# Side-chain swaps in an antibody Fv designed against an ECF sigma factor

A lone tryptophan stood out in the target site, a helical surface where hydrophobic side chains lay among many charged ones. The target was the RNA polymerase sigma-24 subunit (ECF subfamily) from Odoribacteraceae, and the binder was an antibody Fv.

Target sequence: MQIPDSTICSLLNQGEEKGMEYLFTRYYKPLVLWAASFLNNIPQSEDLVQDFFIRLWEKRTQTSLQATTFKSFLYTSVRNLAFDRMEKKDPLRHATDLKSSDKAWEEYDTLEEEVLARVKNEIDKLPERSRQIMQCIYLQGLHYKETAAKLGISIATVNTLLVNALKKIRQAYPDITQNIILFLLLSDKKR

Starting design: VH: EVQLVQSGAEVKKPGESLKISCKGSGYTSTLYPVGWVRQMPGKGLEWMGIILTGLGIIRYSPSFQGQVTISADKSITTAYLQWSSLKASDTAMYYCARNDGDIPYAYWGQGTLVTVSS VL: DIVMTQTPLSSPVTLGQPASISCRSSQSLLDIYGIIWLSWLQQRPGQPPRLLIYDASNRLSGVPDRFSGSGAGTDFTLKISRVEAEDVGVYYCMQSVQVRGTFGGGTKVEIK

Here is the predicted structure of the unmutated complex.
Amino acid sequence: MQIPDSTICSLLNQGEEKGMEYLFTRYYKPLVLWAASFLNNIPQSEDLVQDFFIRLWEKRTQTSLQATTFKSFLYTSVRNLAFDRMEKKDPLRHATDLKSSDKAWEEYDTLEEEVLARVKNEIDKLPERSRQIMQCIYLQGLHYKETAAKLGISIATVNTLLVNALKKIRQAYPDITQNIILFLLLSDKKR
Amino acid sequence: EVQLVQSGAEVKKPGESLKISCKGSGYTSTLYPVGWVRQMPGKGLEWMGIILTGLGIIRYSPSFQGQVTISADKSITTAYLQWSSLKASDTAMYYCARNDGDIPYAYWGQGTLVTVSS
Amino acid sequence: DIVMTQTPLSSPVTLGQPASISCRSSQSLLDIYGIIWLSWLQQRPGQPPRLLIYDASNRLSGVPDRFSGSGAGTDFTLKISRVEAEDVGVYYCMQSVQVRGTFGGGTKVEIK
């Protein structure tokens, strides 16, 4: 099962590096998915979460972490950092209404590693063209028209291949979301 | 007192490998970020990358991704910068630096001069 | 990446006179907690860089009070009120609002 928040908080408050190992193990993937729900860019979301972890460690002697609020603190902090990057990059971009949906992050926190491994395996089995389309749309954030132009194919072909690829992925996880796909396209490169 | 002591100057030929070191002392944690900075002769400072030792989180500048390898051995509080095949354009002074808490890059090593020539 | 642009490239100064160095970033260096992640470094001839100013305006302990930093957002200034011979060197601004930092191109301060 998952490492308790009380264990992580106790170790971090004591300045023990094992607390950072447990934080990474428990929260890295869910927080990256959470950040990606705002940024639509996995590399930027991984950078954001890694920066957050480094900063949290640097300030460990000045922070008194509480187990009862720890999860909310992590997700709120990452959301606020994501909003800041969105506003600096595109000030007209509307911040999400996630204040009205306090527990929206639970989907990302509770995904099982076995489910993620199955979905990744299905992505790896896709024909090269279908995987290229998914990389353009989910990893690079391109629209269908831009994807079609980059790959030298029609918009209709992009749509057909993407729909077929998503059907195959849904066989492994019927409730797949685009943020889970985003995360899995790059998950192996960071470990 | 935090100190960063780097390995000595190196004279190498193109194609040779090299690993230079940055040993820290005077702090109580083995989990700490160490940054690497290049300064080519007569030029400014270039940020190369950073490692958070212990976790192996490594961030590279895009210009240096794939060109060097940053690593660490936390048991001896040492970070490394390494090339598998040196080029003449790698001739430069290389610095390591680290934070003092949330004060960025408060401590600097003395530098390691790397000279790559035929 | 955040681009840091320094001006001037060179600042020849008569001893005892002021020097002023400008740094502009391509995006805000203010984080969500109100910290401005702008640092000023000094590199004397033949020496490693040395931190002078952090958080745009905070002098590191041991740095003379003739050095002052100011600015917010994207525009920052380092001032030396009365340049001394030991102030000769190259000055760099650096951002670390992201852990992946970037440096300005440097400003050489030299005595006329």

All structures and binding changes came from computational prediction, not measurement. Each variant was compared with the parent sequence, the best design up to that point, and swaps were kept only where stated. Binder residues are labelled VH or VL and numbered sequentially along each chain; unlabelled residues belong to the target.

## VH T30S and VL I35F/R100P

VH Thr30 hydrogen-bonded to Glu17, while VL Ile35 and VL Arg100 only grazed Lys59 and Asp47, respectively. Predicted affinity following these swaps turned out lower. The variant could not be placed reliably on the target, and no single swap could be blamed.

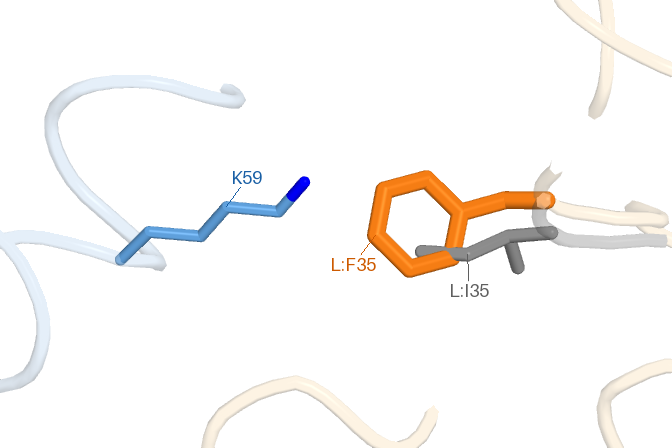
VL I35F near target Lys59, overlaid on the parent pose, with the old side chain gray, the new one orange and the target residue blue. Dashes in these pictures mark polar contacts in a single prediction; some don't hold up in repeat predictions, and the text doesn't count them.

## VL I35E

VL Ile35, in CDR-L1, lay just within reach of Lys59. Given I35E, the variant was expected to surpass the parent sequence in binding. The glutamate formed a salt bridge with Lys59, suggesting that a complementary charge suited this spot better than a hydrocarbon. The swap was kept.

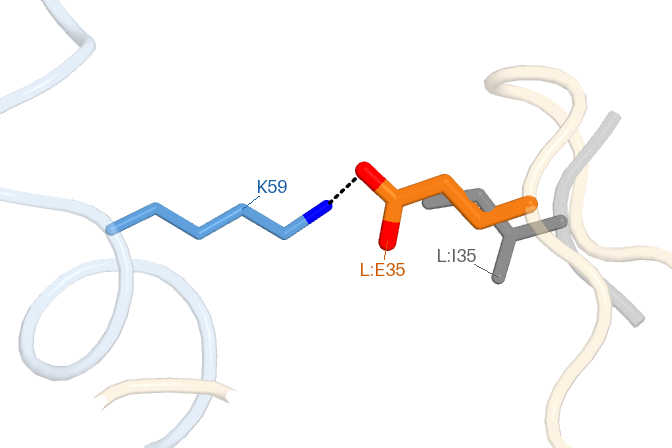
VL I35E beside target Lys59.

## VH L31S

VH Leu31, in CDR-H1, rested against Glu17, Met20 and Trp57, with backbone hydrogen bonds to Glu17 and Trp57. The sequence containing L31S was predicted to bind far more loosely. No dependable complex emerged, plausibly because serine was too small and polar to cover the methionine and tryptophan.

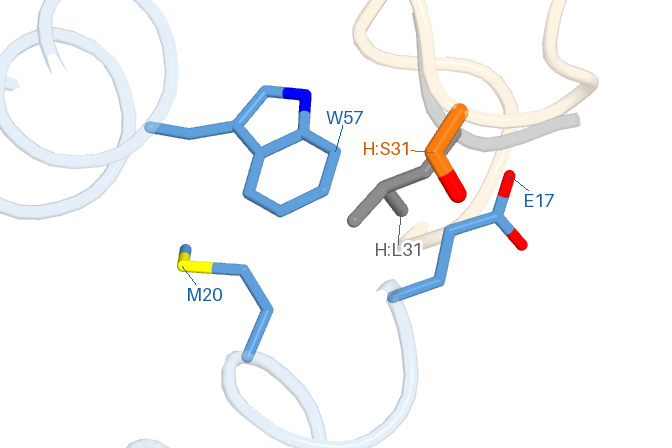
VH L31S with target Glu17, Met20 and Trp57.

## VH G54F and VL E35Y/V97L

VH Gly54 had no consistent partner, VL Glu35 paired with Lys59, and VL Val97 brushed Arg55. Relative to the parent sequence, these swaps made the modelled interaction much weaker. The binding orientation was uncertain. Removing the salt bridge or crowding CDR-H2 with a ring could each have contributed.

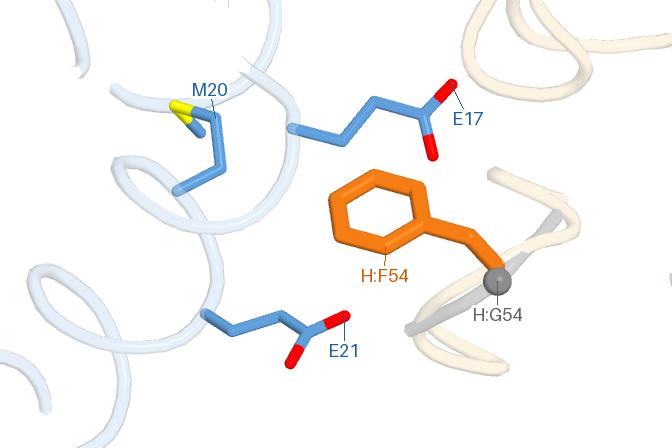
VH G54F overlaid on the parent pose, near target Glu17, Met20 and Glu21.

## VL W37Q

VL Trp37, in CDR-L1, lay against Arg55 and Lys59. The W37Q variant probably bound worse, according to the prediction. Glutamine only skimmed Lys59, and nearby contacts shifted: VL Ile32 left Asn80 and Asp84 for target Phe52. The broad indole ring likely supported the long, cationic side chains better than an amide could.

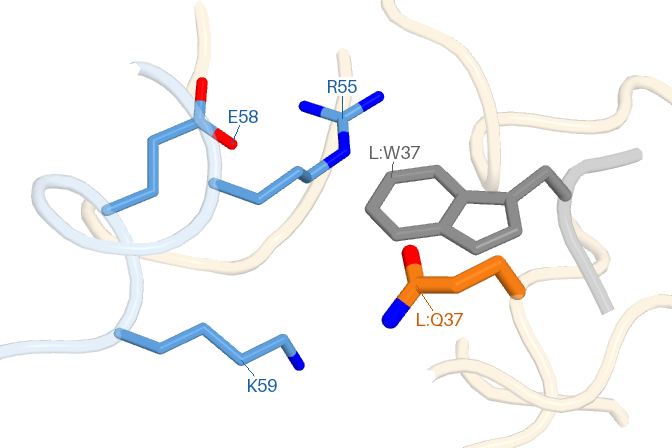
VL W37Q with target Arg55, Glu58 and Lys59.

## VH L55Y

VH Leu55, in CDR-H2, contacted Met20 and Glu21. Computed affinity following L55Y turned out far lower. The larger ring may have fitted poorly among the loop residues of this parent sequence, but there was no trustworthy structure to confirm it.

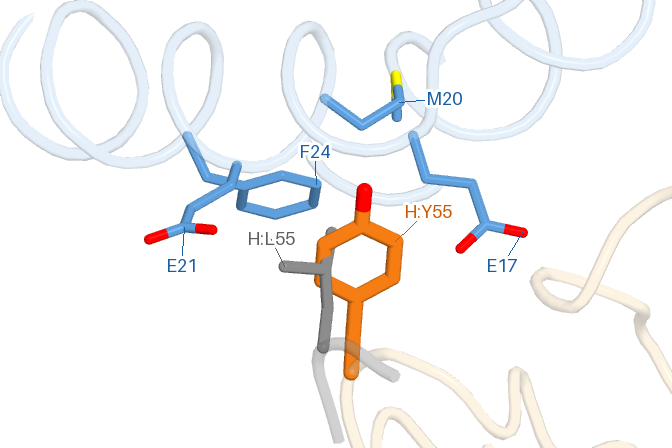
VH L55Y with target Glu17, Met20, Glu21 and Phe24.

## VH S29G/L55I and VL S28T

VH Ser29 hydrogen-bonded to Glu17, VH Leu55 touched Met20 and Glu21, and the VL Ser28 backbone bonded to Lys88. Given these swaps, the variant was expected to roughly equal the parent sequence in binding. Those hydrogen bonds disappeared, while VH Ile55 settled against Met20 and Phe24. Either the bonds mattered little or the new packing offset their loss.

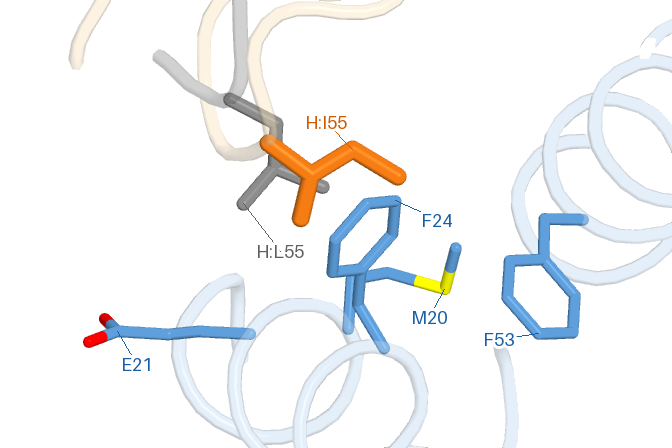
VH L55I with target Met20, Glu21, Phe24 and Phe53.

## VH L31N

VH Leu31 covered Glu17, Met20 and Trp57. The sequence containing L31N was predicted to bind much more loosely, and no clear binding mode was found. Asparagine is near leucine in size, so this result, together with L31S, pointed to a need for hydrophobicity.

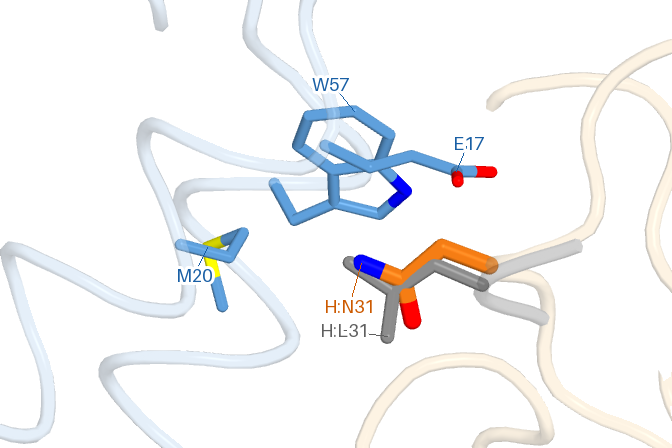
VH L31N with target Glu17, Met20 and Trp57.

## VH L31S and VL I32N/Y33N

VH Leu31 sat on the Met20 and Trp57 patch, VL Ile32 met Asn80, Leu81 and Asp84, and VL Tyr33 grazed Ser77. Relative to the parent sequence, the swaps made the computed interaction far weaker. The complex was poorly defined. L31S alone had been similarly costly, so the effect of the VL swaps could not be judged.

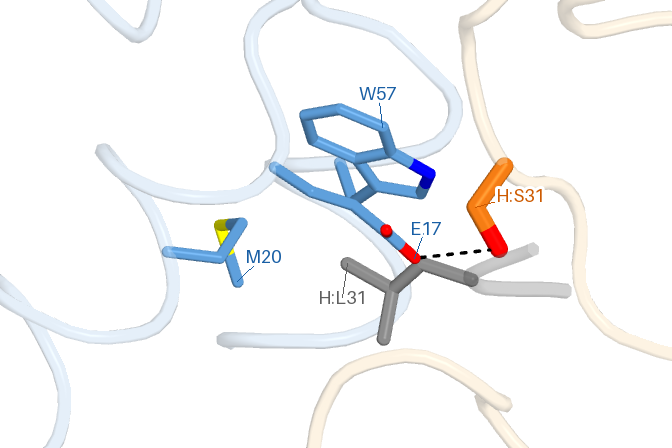
VH L31S in this combined variant, with target Glu17, Met20 and Trp57.

## VH R59Y and VL Y33S/S96E

VH Arg59, in CDR-H2, formed salt bridges with Asp47 and Asp51. VL Tyr33 lightly touched Ser77, and the VL Ser96 backbone bonded to Arg55. The variant carrying these swaps was predicted to bind far worse. No reliable pose resulted; removing the positive charge facing the aspartates was a plausible cause, though not isolated.

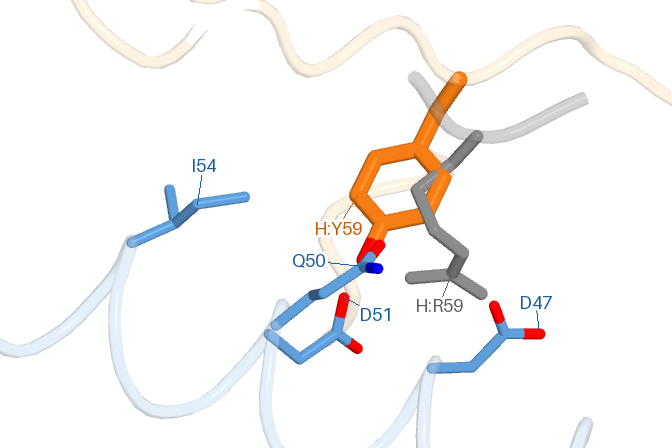
VH R59Y with target Asp47, Gln50, Asp51 and Ile54.

## VH R59H/G101R and VL I32K

VH Arg59 paired with Asp47 and Asp51, VH Gly101 brushed Glu58, and VL Ile32 lay against Asn80, Leu81 and Asp84. Predicted affinity following these swaps turned out much lower, and the binder's placement was unresolved. Histidine, short and mostly neutral, probably could not replace arginine, although the other swaps may also have hurt.

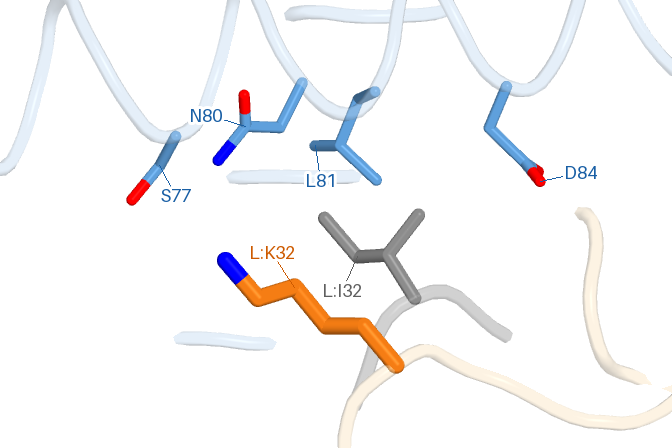
VL I32K overlaid on the parent pose, with target Ser77, Asn80, Leu81 and Asp84.

## VL S96Q

VL Ser96, in CDR-L3, hydrogen-bonded to Arg55 through its backbone. Given S96Q, the variant was expected to surpass the parent sequence in binding. Glutamine retained that bond, and elsewhere the framework residue VH Lys74 gained a salt bridge with Glu21. Local contacts did not explain the gain. The swap was carried forward.

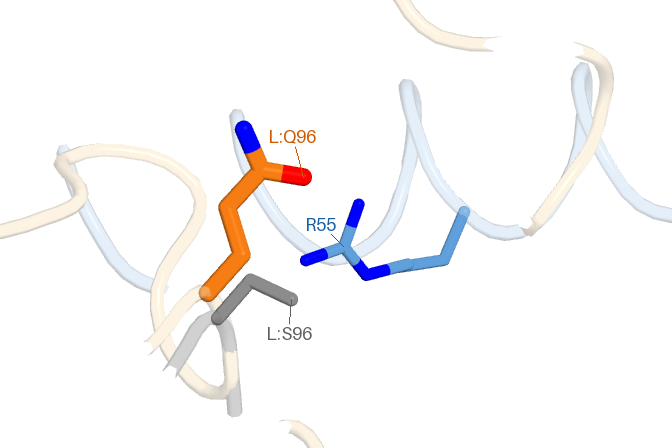
VL S96Q beside target Arg55.

## VL I32N

VL Ile32, in CDR-L1, leaned on Asn80, Leu81 and Asp84. The sequence containing I32N was modelled as binding far more loosely. Asparagine made only glancing contact with Ser77 and Leu81. Lost hydrophobic packing apparently outweighed a new salt bridge between VL Asp31 and Lys59.

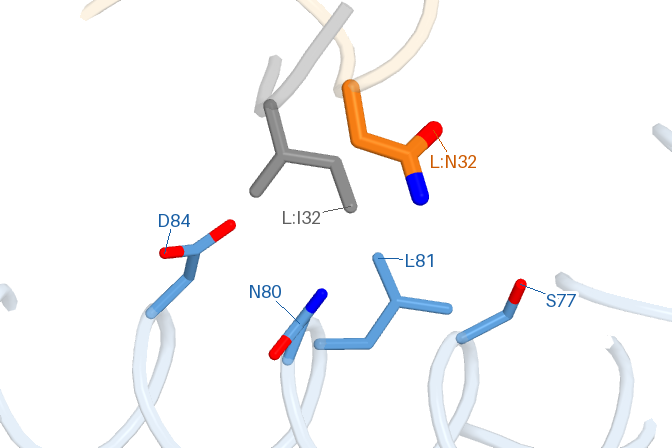
VL I32N with target Ser77, Asn80, Leu81 and Asp84.

## VH P33V/L52F/D102S

The old contacts were all faint: VH Pro33 with Ile54 and Glu58, VH Leu52 with Ile54, and VH Asp102 with Gln62. Relative to the parent sequence, the swaps made the predicted interaction stronger. VH Phe52 spanned Met20, Ile54 and Trp57, while the other new residues stayed marginal. Better filling of the hydrophobic patch was a likely reason, though this variant did not isolate it. All three swaps were kept.

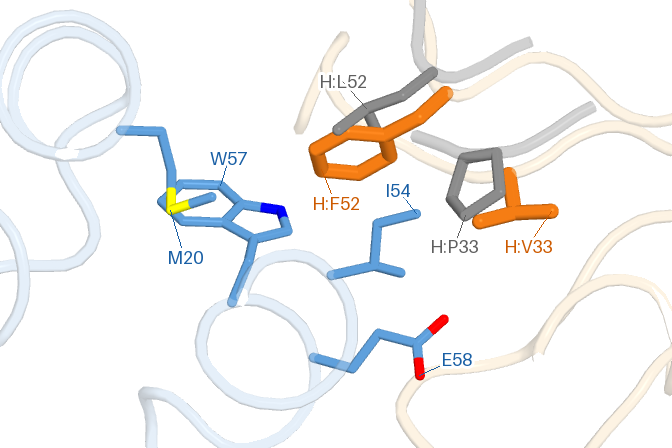
VH L52F and P33V with target Met20, Ile54, Trp57 and Glu58.

## VH S29D/L55Y/Y105F

VH Ser29 bonded to Glu17, VH Leu55 contacted Met20 and Glu21, and VH Tyr105 had no lasting target contact. The S29D/L55Y/Y105F variant probably bound better, by prediction, and became the parent sequence. VH Asp29 formed a salt bridge with Arg60. VH Tyr55 covered Met20, Glu21 and Phe24 and hydrogen-bonded to the Glu21 backbone, while VH Phe105 remained unengaged.

L55Y alone had been very unfavorable earlier. Its effect therefore seemed to depend on the accompanying swaps or on those adopted since, such as the nearby VH L52F.

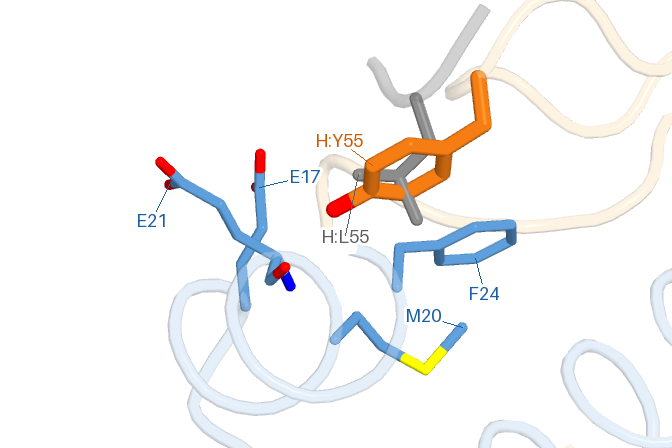
VH L55Y in this combined variant, with target Glu17, Met20, Glu21 and Phe24.

## VH F52L

VH Phe52, in CDR-H2, lay across Met20, Ile54 and Trp57. Given the reversion F52L, the variant was expected to fall far short of the parent sequence in binding. Leucine reached only Ile54. This single swap supported the inference that the ring's wider coverage mattered.

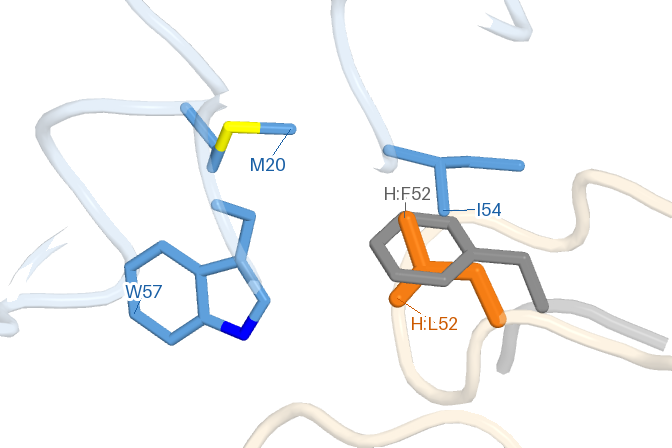
VH F52L with target Met20, Ile54 and Trp57.

## VH Y55L and VL I32N/Q96D

VH Tyr55 engaged Met20, Glu21 and Phe24, VL Ile32 touched Leu81, and the VL Gln96 backbone bonded to Arg55. The sequence containing these swaps was predicted to bind more loosely. VL Asp96 added a salt bridge with Arg55, but VH Leu55 lost Glu21, VH Phe52 lost Met20, and VL Asn32 made only slight contacts. Together the losses seemingly outweighed the new charge pair.

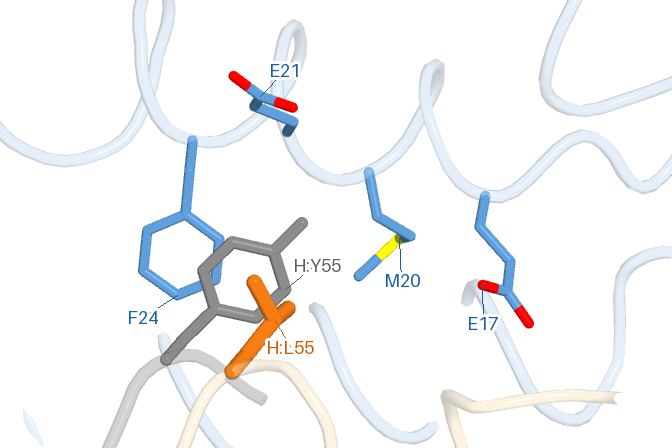
VH Y55L with target Glu17, Met20, Glu21 and Phe24.

## VH S29D/P33V/L52F/L55Y/D102S/Y105F and VL I35E/S96Q

The best design combined these eight retained swaps. It was predicted to bind far better than the starting design, and its interface was modelled with confidence.

Final design: VH: EVQLVQSGAEVKKPGESLKISCKGSGYTDTLYVVGWVRQMPGKGLEWMGIIFTGYGIIRYSPSFQGQVTISADKSITTAYLQWSSLKASDTAMYYCARNDGSIPFAYWGQGTLVTVSS VL: DIVMTQTPLSSPVTLGQPASISCRSSQSLLDIYGEIWLSWLQQRPGQPPRLLIYDASNRLSGVPDRFSGSGAGTDFTLKISRVEAEDVGVYYCMQQVQVRGTFGGGTKVEIK

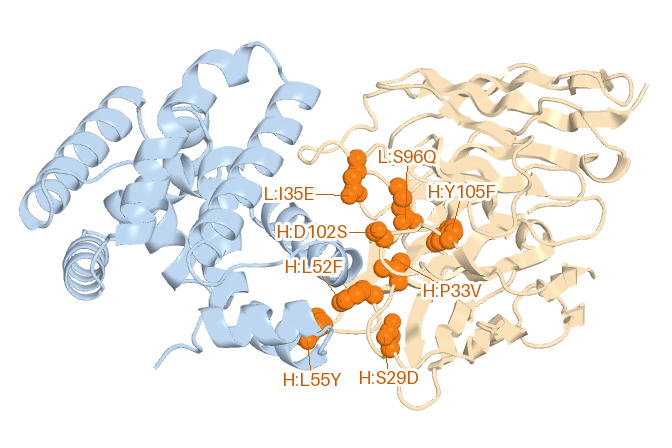
The final complex, with the target pale blue, the binder pale orange and side chains differing from the start as orange spheres.

## What the target wanted from a binder

The predictions favored hydrophobic cover over Met20, Ile54 and Trp57, supplied by VH Leu31 and the aromatic VH Phe52. VH Tyr55 extended that cover to Phe24, but was favored only alongside other swaps. On the light chain, they favored the nonpolar VL Ile32 against Leu81 and the aromatic VL Trp37 against Arg55.

Complementary charges surrounded this core. VL Glu35 opposite Lys59 had the clearest support, whereas VH Arg59 facing Asp47 and Asp51, and VH Asp29 facing Arg60, were tested only in combined swaps.

The changes to avoid were polar side chains at VH 31 or VL 32, loss of the ring at VH 52 or VL 37, and probably loss of the charge at VH 59. In these models, a new salt bridge did not make up for lost hydrophobic packing.